User: A lone tyrosine sits on a loop beside a phenylalanine-rich site on a DUF1285 domain-containing protein from a Rhodobiaceae bacterium. I have a 68-residue minibinder for that site.

Target: MKIERLFKEIGLGEVNTESINEKFLIDRNGKWFFEGSEIKRQPMINLFSRFLKLEADQKYYIITPYEKVLVKVIDVPFVIKSIKAVGAGKNQLLTVITNVDHEIIVGKKYPIRFAINPTNNGVTPYVKVKDNLEAVFSRMQTLEIIDLCINFKKSSENTMGLWSDNFFVALEADNF

Starting binder: DRLFAIALKLLEKYASENGHDKEALEIIIEMLEIIEKNMGKNSPIRKPLKKLKNEVKKEVKKKPKSKQ

The predicted pose of the binder on its target:
């Protein structure tokens, strides 16, 4: 394809098949940094996020045709910027949007998990948004999520939890 | 700078995987314009970047809207 040849002709000059240099950082608020400077251009963040992967070594990389670029991720790479709930009870449908515009229907394919902070016993929800990548809810959004939970009989037990897309997630620490 | 070099490598992969899709080509144009606006005034890649952008624009015009 002529376009592919033109990309090669720009001749990025350097071919580095593996890069272990931590040039990227994603902080707890989903902000991106490159060599210590914040990347503020949202379309650029969205592009990098498309190629972000969590590999078997439990490290995050941006994968290019020529190299893997290590990304230091303080917690998880994405944050939730909006929550929309429609319906009630078992008929509830929860839709979330990440800071990089993933639009996710919470459910079996994209479940929420609840993590307990051992220091203060605080509950933090996380949602799967892409393969094995996750987004985190803010404290205010956590309160909103808890308000959407109801009691439900699950296998003869009453359990507080969250319905979405015909899928129930108990409000309890993620099983490890 | 190095950030733009990484971005261009990612766009190359994206074009290779999605370059038959009109919407993907439009995303590539948007990103090339952002890089063009933000790169150094004397960058050696200005001319080849503009050539690439123009070629991607030609390919968008060839794609029917009904393609995904």
């Amino acid at each position: 394809m002529k376009i592919e040849r033109l990309f090669k002709e720009i001749g990025l000059g350097e071919v580095n098949t593996e890069s272990i240099n931590e040039k990227f950082l994603i902080d707890r608020n989903g902000k991106w940094f490159f060599e210590g400077s914040e990347i503020k251009r949202q379309p650029m963040i969205n592009l990098f996020s498309r190629f972000l992967k969590l590999e078997a070594d439990q490290k995050y990389y941006i994968i290019t045709p020529y190299e893997k670029v290590l990304v230091k991720v303080i917690d998880v790479p994405f944050v939730i910027k909006s929550i929309k709930a429609v319906g009630a009870g078992k008929n509830q449908l929860l839709t979330v949007i990440t800071n990089v515009d993933h639009e996710i229907i919470v459910g079996k394919k994209y479940p929420i998990r609840f993590a307990i902070n051992p220091t203060n016993n605080g509950v933090t929800p996380y949602v799967k948004v892409k393969d094995n990548l996750e987004a985190v809810f803010s404290r205010m959004q956590t309160l909103e999520i808890i308000d959407l939970c109801i009691n439900f009989k699950k296998s003869s037990e009453n359990t507080m939890g969250l319905w979405s897309d015909n899928f129930f997630v108990a409000l309890e620490a993620d099983n490890f | 700078d190095r950030l733009f070099a990484i971005a261009l490598k990612l766009l190359e992969k994206y074009a290779s995987e999605n370059g038959h899709d009109k919407e993907a080509l439009e995303i590539i144009i948007e990103m090339l314009e952002i890089i063009e606006k933000n790169m150094g005034k004397n960058s050696p890649i200005r001319k080849p970047l503009k050539k690439l952008k123009n070629e991607v624009k030609k390919e968008v015009k060839k794609k029917p809207k009904s393609k995904q």

How do they meet?

Expert: The binder's first helix lies across target Phe24, Phe34, Phe48 and Phe51 and reaches that tyrosine, Tyr66. Its second helix meets target Pro43, and its third covers Ile3, Leu6 and Phe7. All structures and outcomes here are computed estimates, not measurements.

User: In the first trial, is the A7E+L10P variant a stronger binder?

Expert: No, it is predicted to be far weaker, with no reliable pose. Binder Ala7 touches target Phe48, and binder Leu10 sits among Leu47, Phe48, Phe51, Ile62 and Thr64. Glutamate brings charge to an oily surface and proline disrupts helices, so either could be responsible.

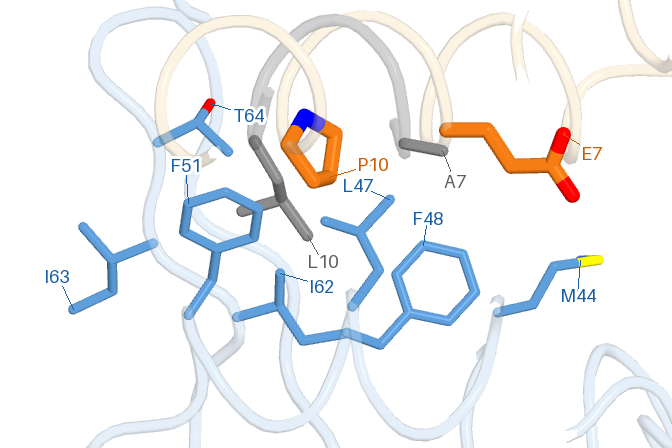
A7E and L10P near target Leu47, Phe48 and Phe51, with old side chains gray, new ones orange and target residues blue. Each close-up shows one of several predicted models, with close polar atoms joined by dashes; the text follows the consensus of the predictions, so the two can differ.

User: Does S16P+L52S favour binding or disfavour it?

Expert: It strongly disfavours it in the prediction, which finds no convincing complex. Binder Ser16 hydrogen-bonds to target Glu4, which proline's side chain cannot do. Binder Leu52 covers target Ile3, Leu6, Phe7 and Ile10, a patch probably too greasy for a small, polar serine.

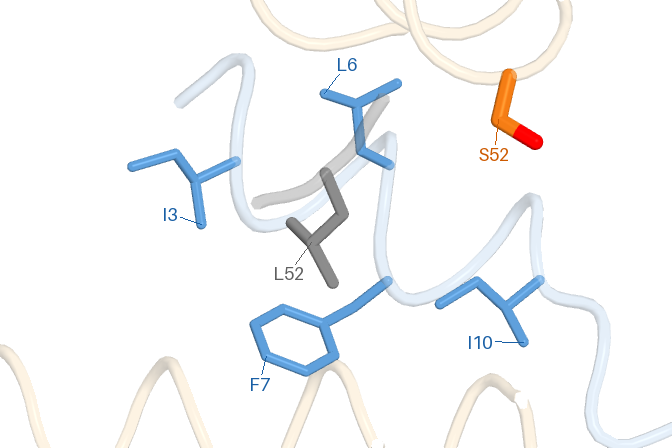
L52S, laid onto the parent's pose, beside target Ile3, Leu6, Phe7 and Ile10.

User: Is L10V+Y14F favourable or unfavourable?

Expert: Favourable, by a large predicted margin, so this becomes the parent, the design that receives further swaps. Binder Val10 keeps target Leu47, Phe48 and Phe51 but releases Ile62 and Thr64. Binder Phe14 adds Leu47 and Arg50 to the tyrosine's contact with Phe51, and binder Lys9 gains hydrogen bonds to target Thr17 and the Val15 backbone. A smaller side chain and a less polar ring may seat the helix better, though their contributions cannot be separated.

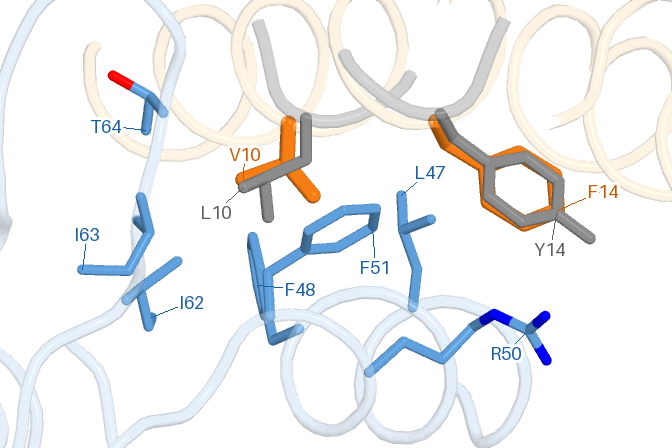
L10V and Y14F beside target Leu47, Phe48, Arg50 and Phe51.

User: Would you expect F14H+K51R to help engagement?

Expert: No, it should hinder it. Binder His14 retains only target Phe51, and binder Arg51 just grazes target Leu6, where lysine rests against it. Binder Lys9 also loses its backbone bond. The smaller, more polar histidine plausibly covers Leu47 less well.

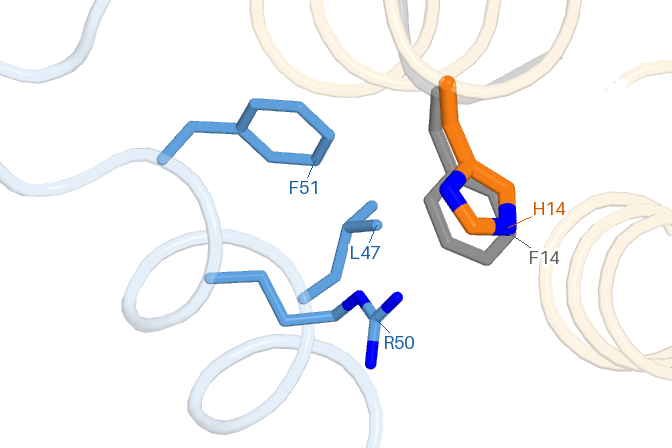
F14H beside target Leu47, Arg50 and Phe51.

User: Your verdict on F14W+E55I: tighter, looser or the same?

Expert: Much looser, as modelled. Binder Trp14 also loses target Leu47 and Arg50, so a bigger ring does not mean more contact. Binder Ile55 keeps target Leu6 but forfeits glutamate's salt bridge to Lys2. Poor tryptophan fit is one possible cause.

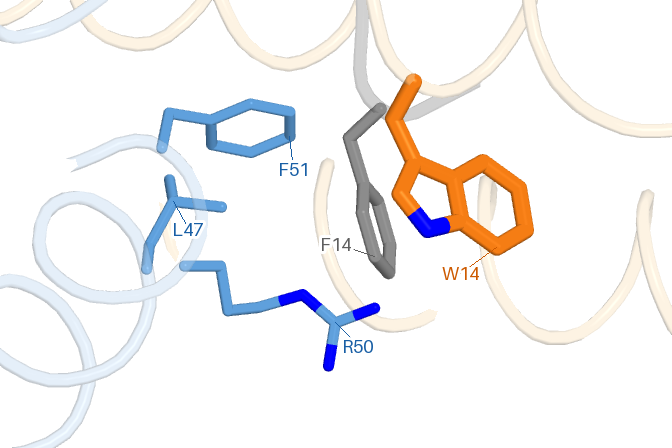
F14W beside target Leu47, Arg50 and Phe51.

User: Should I6A+F14D be avoided?

Expert: Yes, predicted binding drops steeply, and no dependable pose emerges. Alanine probably leaves a gap where binder Ile6 meets target Thr17, Phe24, Phe34 and Val69. Aspartate replaces the ring against target Leu47 and Phe51 with a short, charged group.

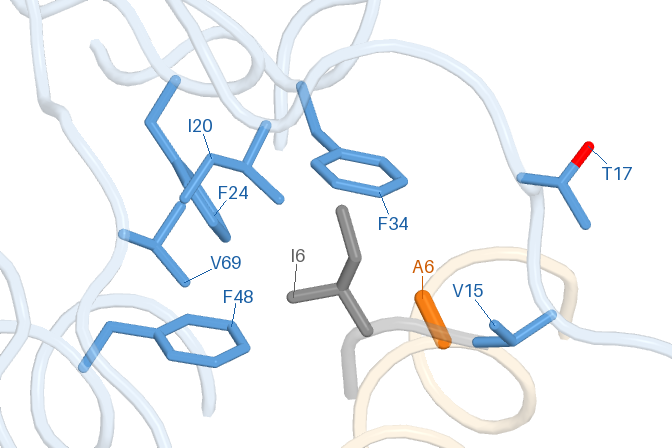
I6A among target Thr17, Phe24, Phe34 and Val69.

User: Does L3F+K51S make a stronger binder?

Expert: No, a weaker one is predicted. Binder Phe3 touches the same target residues as leucine: Phe24, Phe34, Ile39, Met44 and Phe48. However, binder Lys9 loses both hydrogen bonds, perhaps because the added bulk shifts the helix. Binder Ser51 also hardly reaches target Leu6.

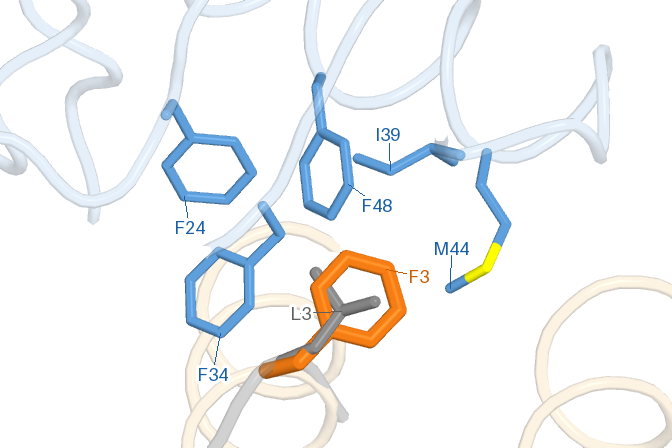
L3F among target Phe24, Phe34, Ile39, Met44 and Phe48.

User: Does K9E+L52F favour or disfavour binding?

Expert: The prediction disfavours it. Binder Glu9 gains a hydrogen bond to target Thr64 but loses those to Val15 and Thr17, and the salt bridge with Glu67 becomes a likely repulsion. Binder Phe52 keeps target Ile3 and Leu6 while losing Phe7.

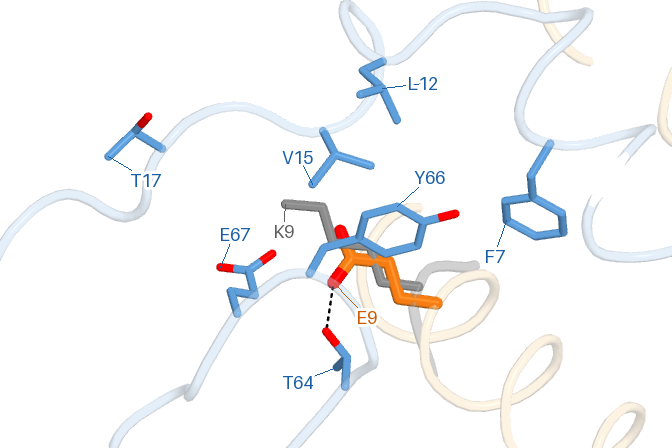
K9E near target Val15, Thr17, Thr64 and Glu67.

User: Is L3E+L11F favourable or unfavourable?

Expert: Very unfavourable in the prediction, with no trustworthy placement. Binder Leu3's pocket around target Phe24, Phe34 and Phe48 would be a costly place to bury a charge. Phenylalanine may also crowd the space binder Leu11 fills between target Phe7 and Leu47.

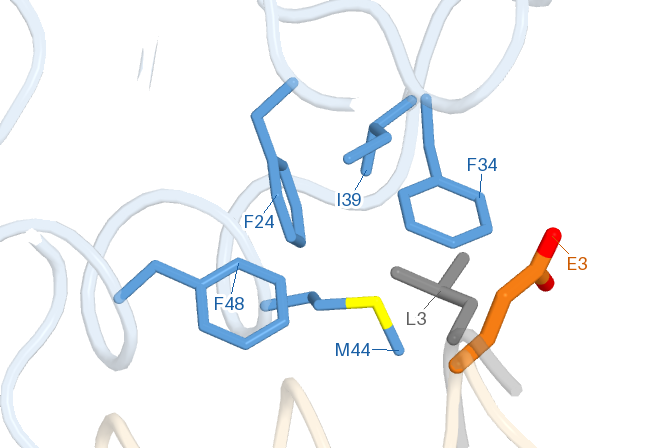
L3E, laid onto the parent's pose, among target Phe24, Phe34 and Phe48.

User: Would you expect M31N+E55A to help the binder engage?

Expert: Yes, it should help, and this becomes the parent. Binder Met31 rests on target Pro43, Met44 and Leu47, whereas Asn31 keeps Leu47 and hydrogen-bonds to the backbone of the other two. Binder Ala55 gives up the salt bridge to target Lys2 and only brushes Ile3 and Leu6. The new bonds are a plausible source of the gain, though neither swap is tried alone.

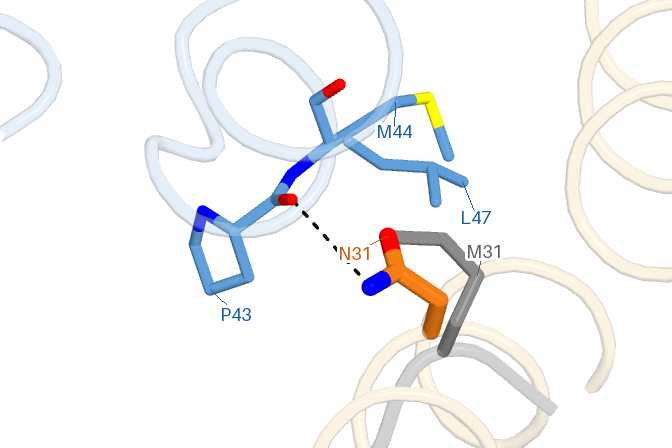
M31N beside target Pro43, Met44 and Leu47.

User: Is K9R+I34G tighter, looser or the same?

Expert: Far looser, by prediction. Binder Arg9 lacks lysine's hydrogen bonds and salt bridge, merely skimming target Glu67 and the region around Leu12. Binder Gly34 removes isoleucine's packing against target Arg41, Pro43 and Met44, and may destabilize the second helix.

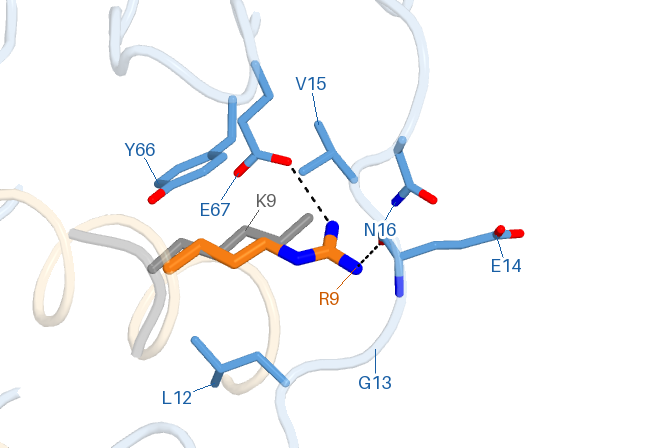
K9R near target Leu12, Val15 and Glu67.

User: Should R2Q+A7K be avoided?

Expert: Yes, expected binding falls sharply, and the pose is uncertain. Glutamine cannot reproduce binder Arg2's salt bridge to target Glu35. Lysine is long and charged, probably a poor match where binder Ala7 nestles against target Met44 and Phe48.

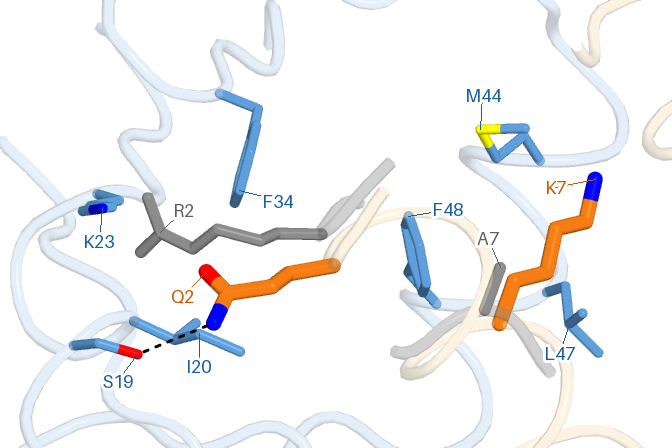
R2Q and A7K near target Ile20, Phe34, Met44 and Phe48.

User: Is the L11F+L52F variant stronger?

Expert: No, it is modelled as far weaker, without a credible pose. In the parent, both binder leucines touch target Phe7, with Leu11 also on Leu47 and Leu52 on Leu6. Two rigid rings may overcrowd that area. L11F appears in both its trials without a reliable pose, whereas L52F retains one alongside K9E, which casts more suspicion on L11F.

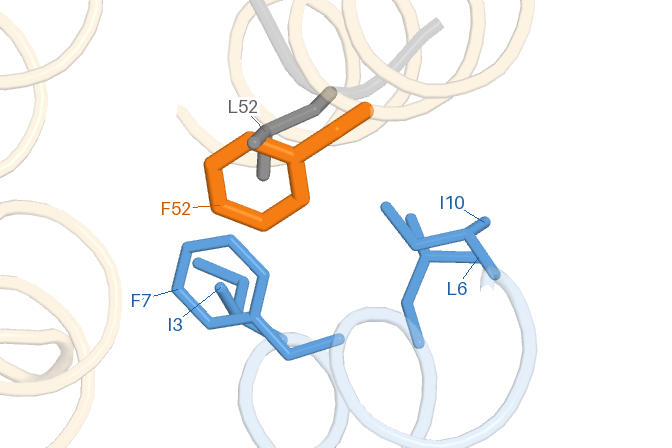
L52F beside target Ile3, Leu6, Phe7 and Ile10.

User: Does I6F+K9R favour binding or disfavour it?

Expert: Neither, it seems: predicted binding is about the same, and the parent stays. Binder Phe6 keeps target Phe24 and Val69, trading Thr17 and Phe34 for Ile20, Phe48, Ile62 and Glu67. Binder Arg9 lacks lysine's hydrogen bonds but here keeps the Glu67 salt bridge. The effects may offset each other, and arginine need not explain the drop with K9R+I34G.

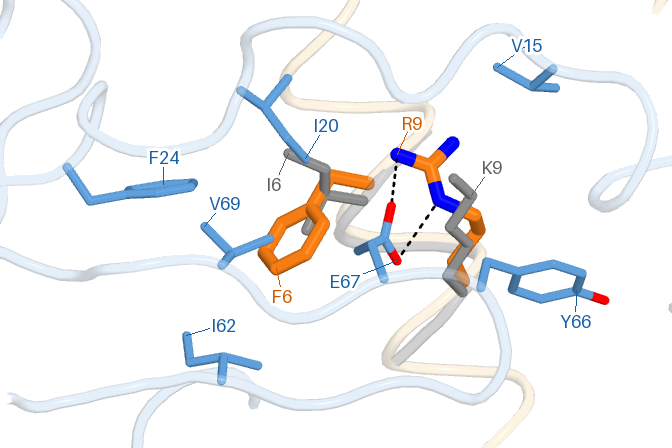
I6F and K9R near target Ile20, Phe24, Ile62 and Glu67.

User: Is L8F+L49E favourable or unfavourable?

Expert: It is computed to be unfavourable. Binder Phe8 adds target Phe7 to leucine's contact with Leu12, while binder position 49 scarcely touches target Ile10 either way. Elsewhere, binder Glu12 loses its salt bridge to target Lys8, and binder Lys51 leaves Leu6. The contacts point to no clear cause.

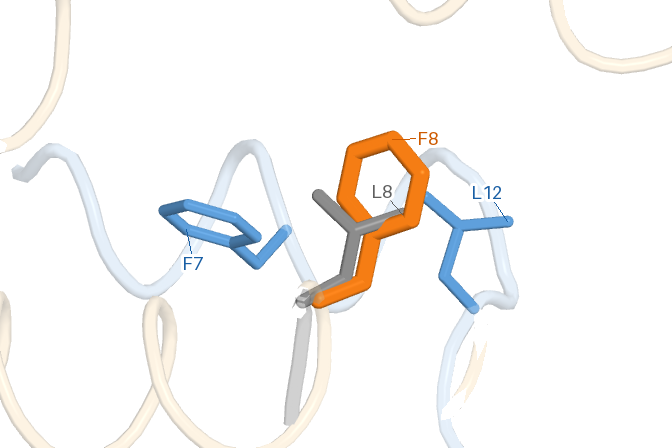
L8F beside target Phe7 and Leu12.

User: Which design is best overall?

Expert: The one carrying L10V+Y14F+M31N+E55A, with a confidently modelled interface and far better predicted binding than the start.

Final binder: DRLFAIALKVLEKFASENGHDKEALEIIIENLEIIEKNMGKNSPIRKPLKKLKNAVKKEVKKKPKSKQ

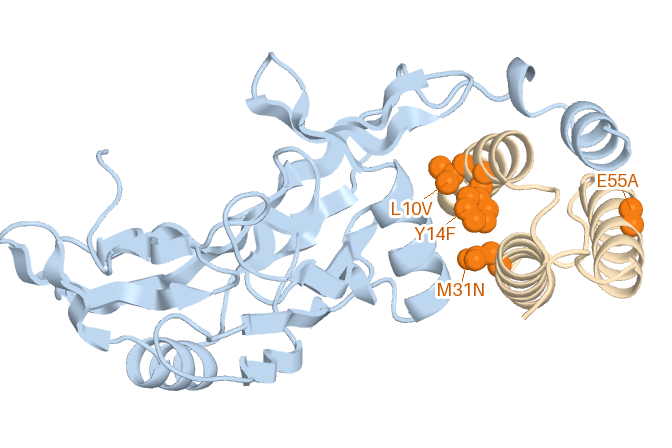
The final complex, with the target pale blue, the binder pale orange and side chains that differ from the start as orange spheres.

User: What does this target want from a binder?

Expert: The predictions favour a closely fitted hydrophobic face on the first helix: binder Leu3 and Ile6 against target Phe24 and Phe34, little Ala7 against Phe48, and Val10 and Phe14 by Leu47 and Phe51. They also favour binder Leu11 and Leu52 around target Phe7, and Ile34 over Pro43.

At the edges, they favour positive charges at binder positions 2 and 9, facing target Glu35 and Glu67, and Asn31 bonding to the target's backbone. The salt bridge from binder position 55 looks dispensable.

Because the swaps come in pairs, individual lessons remain inferences. Still, the predictions argue against charges on the hydrophobic face, proline in the first helix, and drastic shrinking at binder positions 6, 34 and 52. They also discourage enlarging leucines to phenylalanine, while an aromatic ring at position 6 appears tolerated alongside Arg9.